# Fitting a helical minibinder to an Imm33 immunity protein

The surface covered by this binder is a patch of hydrophobic side chains on beta strands, bordered by acidic loops and a short helix. It belongs to an immunity protein Imm33 domain-containing protein from Bacteroidota.

Target sequence: MASFFSDKKSSTSPQKAFKESNDTAVFTTKFVLDDKKEITYVTHESDDGAWQFFSDDEFMDFEKVAKVVGLGEIIERDRTVLELADMPIGHYAYRKNISDKWTVQRQEE

Starting design, an 80-residue minibinder: QSVREVYEAAEEVIRLAEAKGFFEGLEEEVEKAARELSKKYGVPEDTVAYYLFVAISDLRGPEVQYFEMYKELREKRRKQ

The predicted pose of the binder on its target:
Amino acid sequence: MASFFSDKKSSTSPQKAFKESNDTAVFTTKFVLDDKKEITYVTHESDDGAWQFFSDDEFMDFEKVAKVVGLGEIIERDRTVLELADMPIGHYAYRKNISDKWTVQRQEE
Amino acid sequence: QSVREVYEAAEEVIRLAEAKGFFEGLEEEVEKAARELSKKYGVPEDTVAYYLFVAISDLRGPEVQYFEMYKELREKRRKQ
């Protein structure tokens, strides 16, 4: 009798890729870029399709902390964002830290 | 839209604005650049302007006047 159970747990899913190119402009903050904080909050904005990659740092004025970089730089810094590559427009994702799983939710209107 | 083109446009905006007393020319030049990039990429003009102000802030350092111009553009978008 041939075994029906191969070790399926060793199989890996294909890694997702963003539809946007690595040269695509995305928003982040100086906390992520300069202070090297973990990315814990990602949005795919409903009104303009922009991608944003934030830490859990609080700020009053986004304009004072905002940075624009290529999507490829975000991926090089933290490949776990690729798990969100197929996240639809109008959704966001959050997690407690880089070791936690992403939770994806639709943006409230 | 390409981050390289955003920074190239931001550098040109800075150069043109400096020829006009910088802050006096800045809003006009940002609006012109935003219109051109918006047509190319199909991204709303106010979103492109925001990319440009962030890039300008990175290249020159943040100024209160960038925030004021951006807030005005964002408020116009919200009302439309």

Every structure and binding outcome here was computed, and nothing was measured.

In the starting model, the binder's N-terminus lay along target Asp23 and Ala25. Its helix 3 covered target Phe27, Phe62 and Val68, while its helix 5 reached target Asp47 and Glu63. Each variant was made from the current lead, initially the starting design, and compared with it. All changes were to binder residues.

## 1. Ser2Val

Predicted affinity decreased sharply with Ser2Val. Serine, in the binder's N-terminal loop, had donated a hydrogen bond to target Asp23, which a valine side chain cannot do. That loss may have mattered, but the variant could not be placed reliably on the target, so its new contacts are unknown.

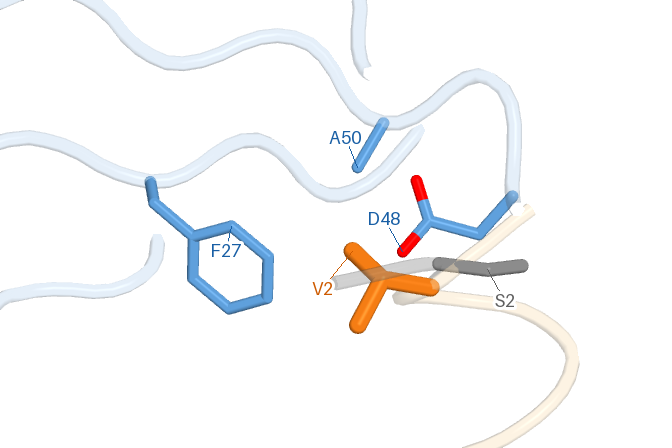
Ser2Val near target Phe27, Asp48 and Ala50, with the old binder overlaid on the new pose (old side chain gray, new orange, target residues blue). Each close-up shows one of several predicted models, with close polar atoms joined by dashes; only those that persist from model to model count as bonds in the text.

## 2. Tyr51Arg + Phe67Met

Tyr51Arg + Phe67Met was predicted to destabilize the complex greatly. On binder helix 3, Tyr51 had rested against target Ala25, Phe27 and Val68, whereas arginine reached only Phe27. In a binder loop, Met67 preserved the contact with target Glu63. Placing a charge on the hydrophobic patch seems the likelier problem, although the changes were not separated.

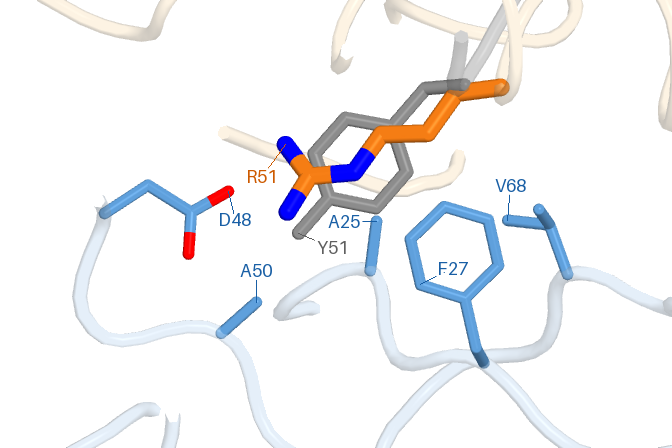
Tyr51Arg with target Ala25, Phe27, Asp48, Ala50 and Val68.

## 3. Tyr51Met

With Tyr51Met, predicted affinity was much higher, and this variant became the current lead. Methionine touched the same target residues as tyrosine: Ala25, Phe27 and Val68. The difference may therefore lie in fit, since a flexible, nonpolar chain can settle onto a hydrophobic surface more easily than a rigid ring bearing a hydroxyl.

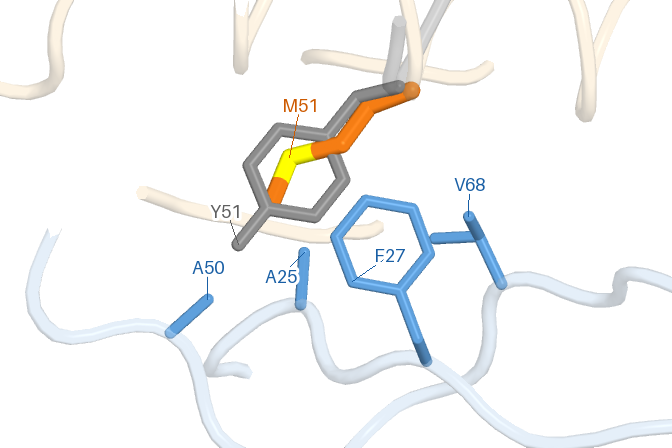
Tyr51Met with target Ala25, Phe27, Ala50 and Val68.

## 4. Arg4Pro

Arg4Pro was computed to be highly unfavorable. Both residues, near the start of binder helix 1, only grazed target Asp23, but their neighbors were affected. Binder Ser2 traded its hydrogen bond to Asp23 for simple contact, and Val3 lost its packing against target Asp23 and Val68. Proline restricts the backbone and may have distorted this segment.

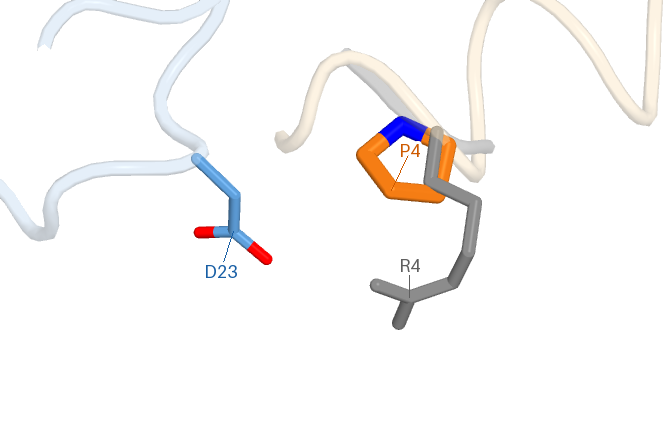
Arg4Pro beside target Asp23.

## 5. Thr47Lys + Tyr50Lys

Thr47Lys + Tyr50Lys was expected to reduce affinity substantially. On binder helix 3, Lys47 formed a salt bridge with target Asp47 but gave up threonine's hydrogen bond to Asp48. Lys50 still met target Phe27 and Phe62, though no longer Glu63. A charged side chain is probably a poor partner for those rings, but either change could have caused the drop.

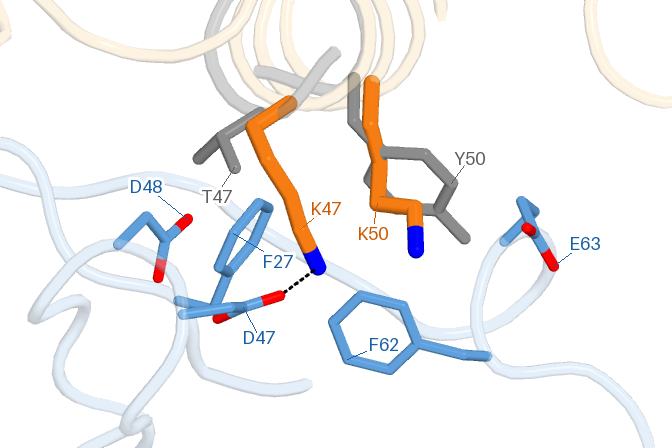
Thr47Lys + Tyr50Lys with target Phe27, Asp47, Asp48, Phe62 and Glu63.

## 6. Gln1Met + Glu68Pro

Predicted affinity increased with Gln1Met + Glu68Pro, and both changes were carried forward. Binder Met1 kept the backbone hydrogen bond to target Ala25, while position 68, in helix 5, had no persistent target contact before or after.

The binder shifted, bringing its Gln65 against target Glu63 and Lys64. Its Phe67 left Glu63, and its Ser2 lost the hydrogen bond to target Asp23. The new placement may explain the gain, which cannot be assigned to either change alone.

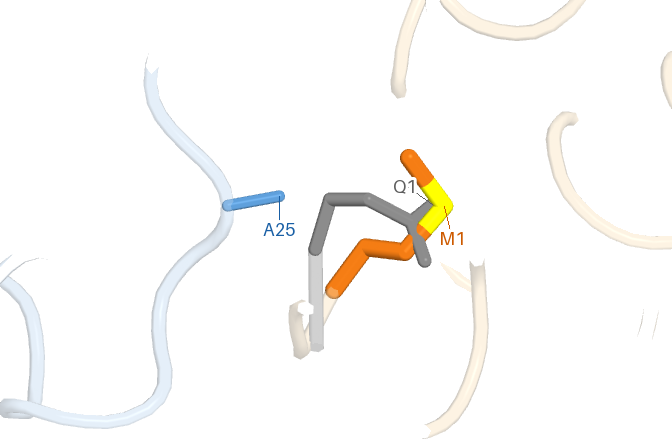
Gln1Met beside target Ala25.

## 7. Ser2Thr + Met51Tyr

Ser2Thr + Met51Tyr lowered predicted affinity. Threonine touched target Asp23 as serine had. The restored tyrosine covered target Ala25, Phe27 and Val68 and added a hydrogen bond to the Ala25 backbone, but binder Tyr50 and Tyr70 lost theirs to the backbone of target Glu63. The result agreed with the earlier preference for methionine, though threonine may also have contributed.

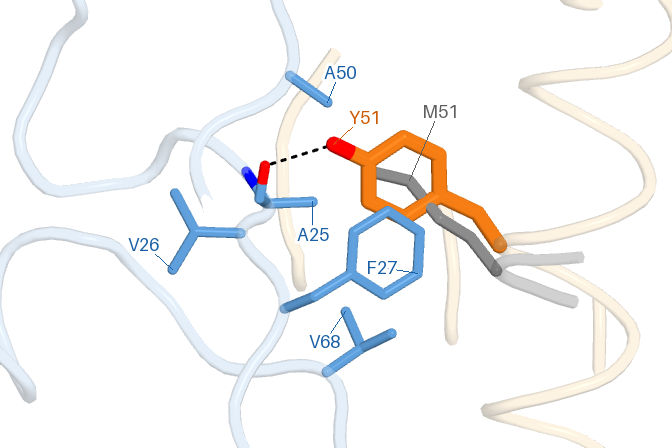
Met51Tyr with target Ala25, Val26, Phe27, Ala50 and Val68.

## 8. Arg77Tyr

Arg77Tyr was predicted to destabilize the complex. In the current lead, this helix 5 arginine lay against target Phe27 and Phe62, formed a salt bridge with Asp48 and hydrogen-bonded to Gln52. Tyrosine touched Phe27 and Gln52 without either polar bond. Arginine probably suits this boundary because it can lie along aromatic rings while offering its charge to the acidic rim.

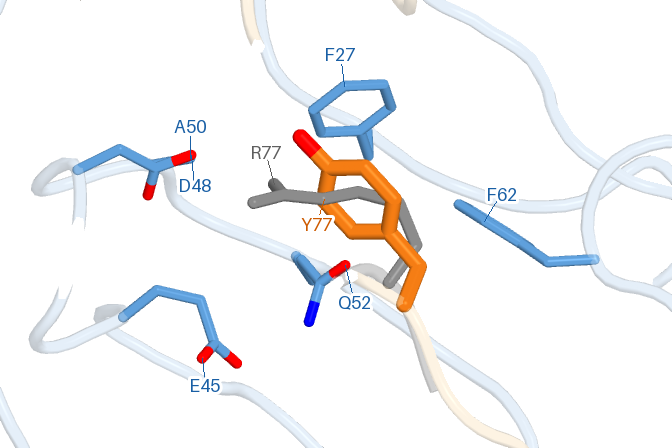
Arg77Tyr with target Phe27, Glu45, Asp48, Ala50, Gln52 and Phe62.

## 9. Asp58Asn + Arg74Lys

Predicted affinity was lower for Asp58Asn + Arg74Lys. On binder helix 3, Asn58 replaced a salt bridge to target Lys67 with simple contact and hydrogen bonds to the backbone of Ala66 and Val68. On helix 5, Lys74 retained the salt bridge to target Glu63 but lost the one to Asp61. Weaker charge pairing is a plausible cause, with each position's share unresolved.

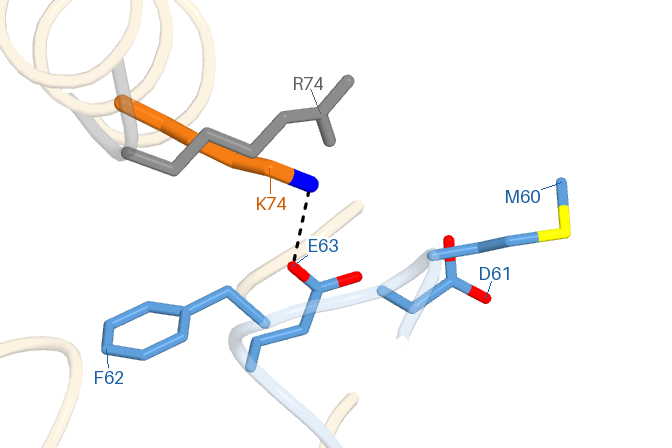
Arg74Lys with target Met60, Asp61, Phe62 and Glu63.

## 10. Met1Lys

Met1Lys brought a large decrease in predicted affinity. The backbone hydrogen bond to target Ala25 survived, but the binder moved. Its Tyr7 gained contact with target Val68 as its Met51 lost it, and its Pro44 separated from target Asp48. The terminal side chain seems to influence placement, although the contacts do not show how.

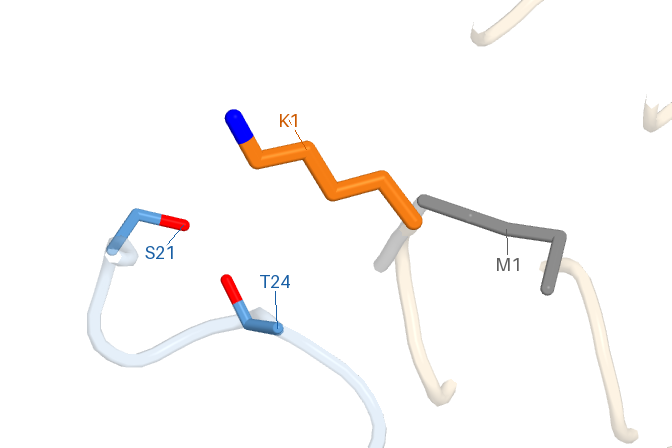
Met1Lys near target Ser21 and Thr24.

## 11. Val3Leu + Lys79Gln

Val3Leu + Lys79Gln was computed to be strongly unfavorable. In binder helix 1, Leu3 kept the backbone bond to target Asp23 and the contacts with Val68, Val69 and Gly70, but lost Ala25. Near the binder's C-terminus, Lys79 had touched target Tyr41, Phe54 and Phe59 and bonded to the Ser55 backbone; glutamine retained only Phe59. Either loss could have mattered.

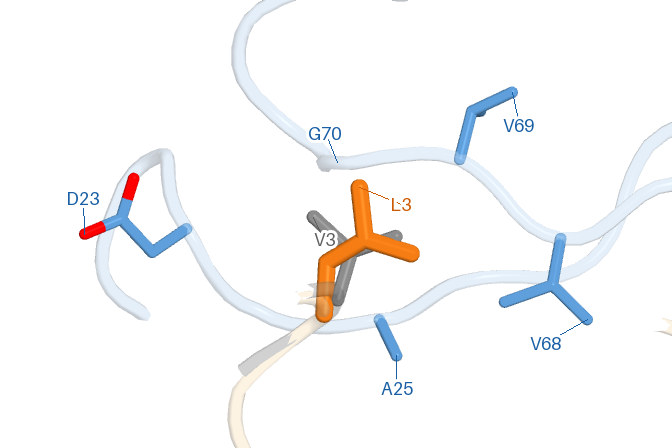
Val3Leu, in the paired variant, with target Asp23, Ala25, Val68, Val69 and Gly70.

## 12. Glu11Asp

Glu11Asp was expected to reduce affinity. Neither side chain made lasting contact with the target, yet binder Tyr50 and Tyr70 lost their hydrogen bonds to target Glu63, and binder Arg74 lost its salt bridge to target Asp61. Aspartate favors helices less than glutamate does, so an indirect effect through helix 1 is possible.

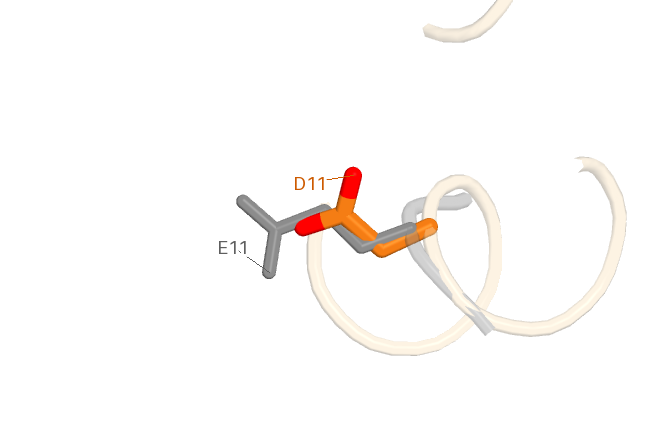
Glu11Asp, with no target residue near enough to be drawn.

## 13. Val6Asp

Predicted affinity fell steeply with Val6Asp. This helix 1 position was marginal to the interface: valine brushed target Ala25, and aspartate brushed Val68. Elsewhere, binder Met51 lost contact with Val68, and binder Tyr50 and Gln65 lost interactions with target Glu63. A carboxylate is costly to shield from water and may have disturbed the nearby hydrophobic packing.

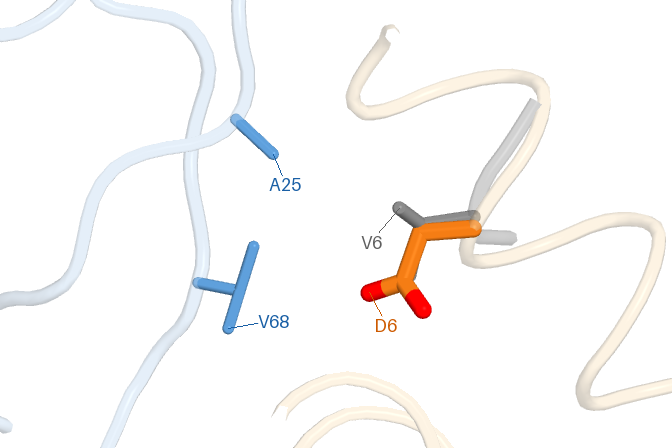
Val6Asp with target Ala25 and Val68.

## 14. Val3Leu

On its own, Val3Leu gave much lower predicted affinity. Leucine again preserved the backbone bond to target Asp23 and lost contact with Ala25, while binder Arg77 came away from target Phe62. A large penalty thus did not require Lys79Gln. Compact, beta-branched valine appears to fit between target Ala25 and the Val68 to Gly70 strand better than the longer leucine.

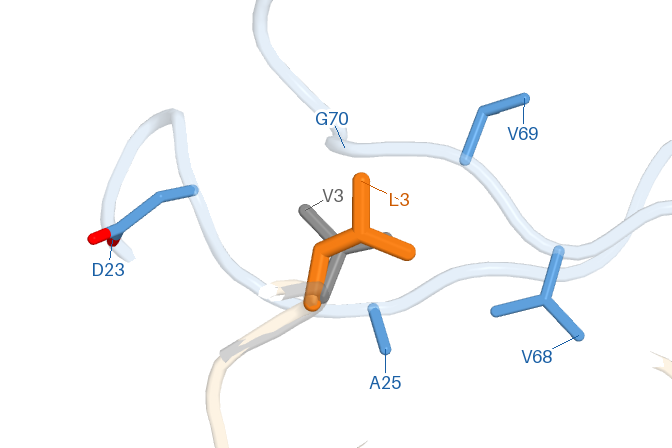
Val3Leu alone, with target Asp23, Ala25, Val68, Val69 and Gly70.

## 15. Tyr50Phe + Arg74Ala

Tyr50Phe + Arg74Ala was predicted to stabilize the complex and became the current lead. Binder Phe50 stayed against target Phe27 and Phe62, without tyrosine's hydrogen bond to the Glu63 backbone. Ala74 gave up the salt bridges to target Asp61 and Glu63 and sat against Phe62 and Glu63. Binder Lys71 also reached Glu63, while Val3 and Met51 left target Val68.

Closer nonpolar packing may have outweighed the lost polar bonds, which often contribute little when exposed to water. Neither change was tested alone.

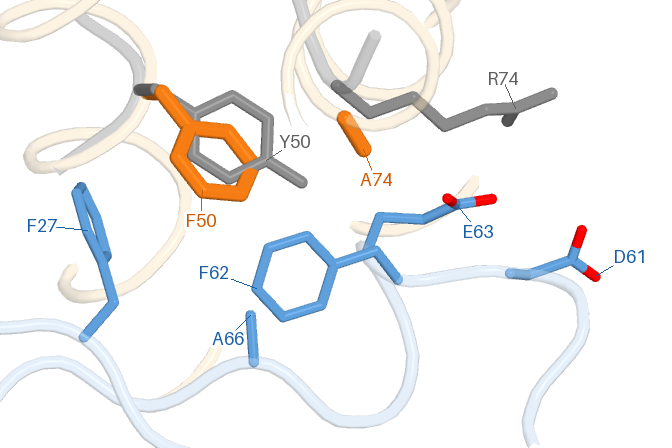
Tyr50Phe + Arg74Ala with target Phe27, Asp61, Phe62, Glu63 and Ala66.

## 16. Ala55Gln + Lys71Arg

Ala55Gln + Lys71Arg left predicted affinity about the same and was not kept. Position 55, on binder helix 3, only skimmed target Val68 with either residue. On helix 5, Arg71 added a salt bridge to target Glu63, and binder Ser2 regained its hydrogen bond to target Asp23. These bonds may have only repaid the cost of displacing water.

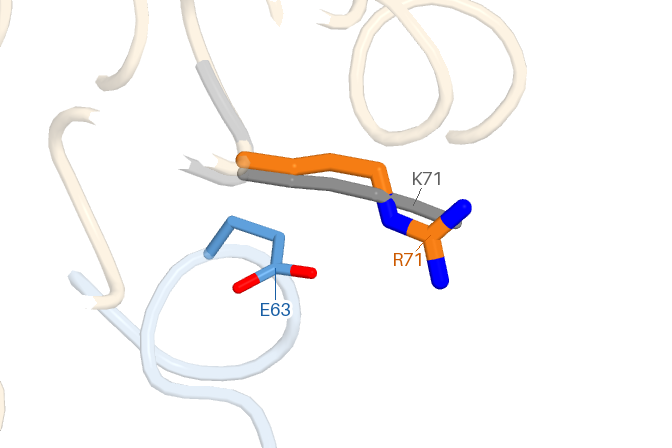
Lys71Arg beside target Glu63.

## 17. Val54Thr

Val54Thr was computed to be roughly neutral, so the current lead retained valine. Both residues, on binder helix 3, contacted target Ala66, Lys67 and Val68. Threonine has nearly the same branched outline, suggesting that shape mattered more here than strict hydrophobicity.

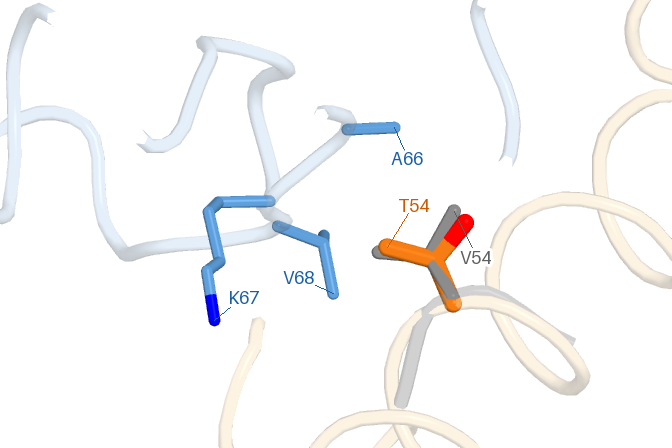
Val54Thr with target Ala66, Lys67 and Val68.

## What this target wants from a binder

The best design was variant 15, carrying Gln1Met + Tyr50Phe + Tyr51Met + Glu68Pro + Arg74Ala. Its predicted affinity was far higher than that of the starting design, and its interface was modelled with confidence.

Final sequence: MSVREVYEAAEEVIRLAEAKGFFEGLEEEVEKAARELSKKYGVPEDTVAFMLFVAISDLRGPEVQYFPMYKELAEKRRKQ

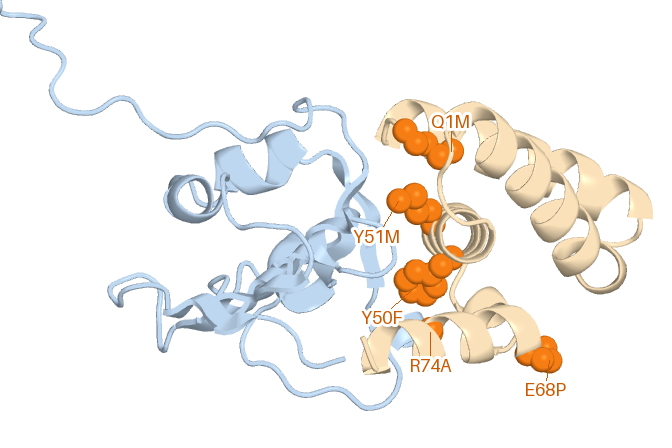
The final complex, with the target pale blue, the binder pale orange and side chains that differ from the start as orange spheres.

The predictions favor well-fitted nonpolar side chains over the central patch: valine at binder position 3 beside target Ala25, methionine at 51 across Ala25 and Phe27, and an aromatic ring at 50 against Phe27 and Phe62. Position 54 accepted valine or threonine.

At the rim, they favor binder Arg77 reaching target Asp48 and Gln52. Binder Thr47 and Asp58, paired with target Asp48 and Lys67 respectively, also look worth keeping, as do the binder's Met1, Pro68 and Ala74, though most of that evidence came from paired changes.

The predictions argue against charges near the hydrophobic patch at binder positions 6, 50 and 51, and against Lys1, Val2, Leu3, Pro4 and Asp11 in the binder's N-terminal region. Added hydrogen bonds and salt bridges did not reliably raise predicted affinity, so side-chain fit appears to be the better guide on this surface.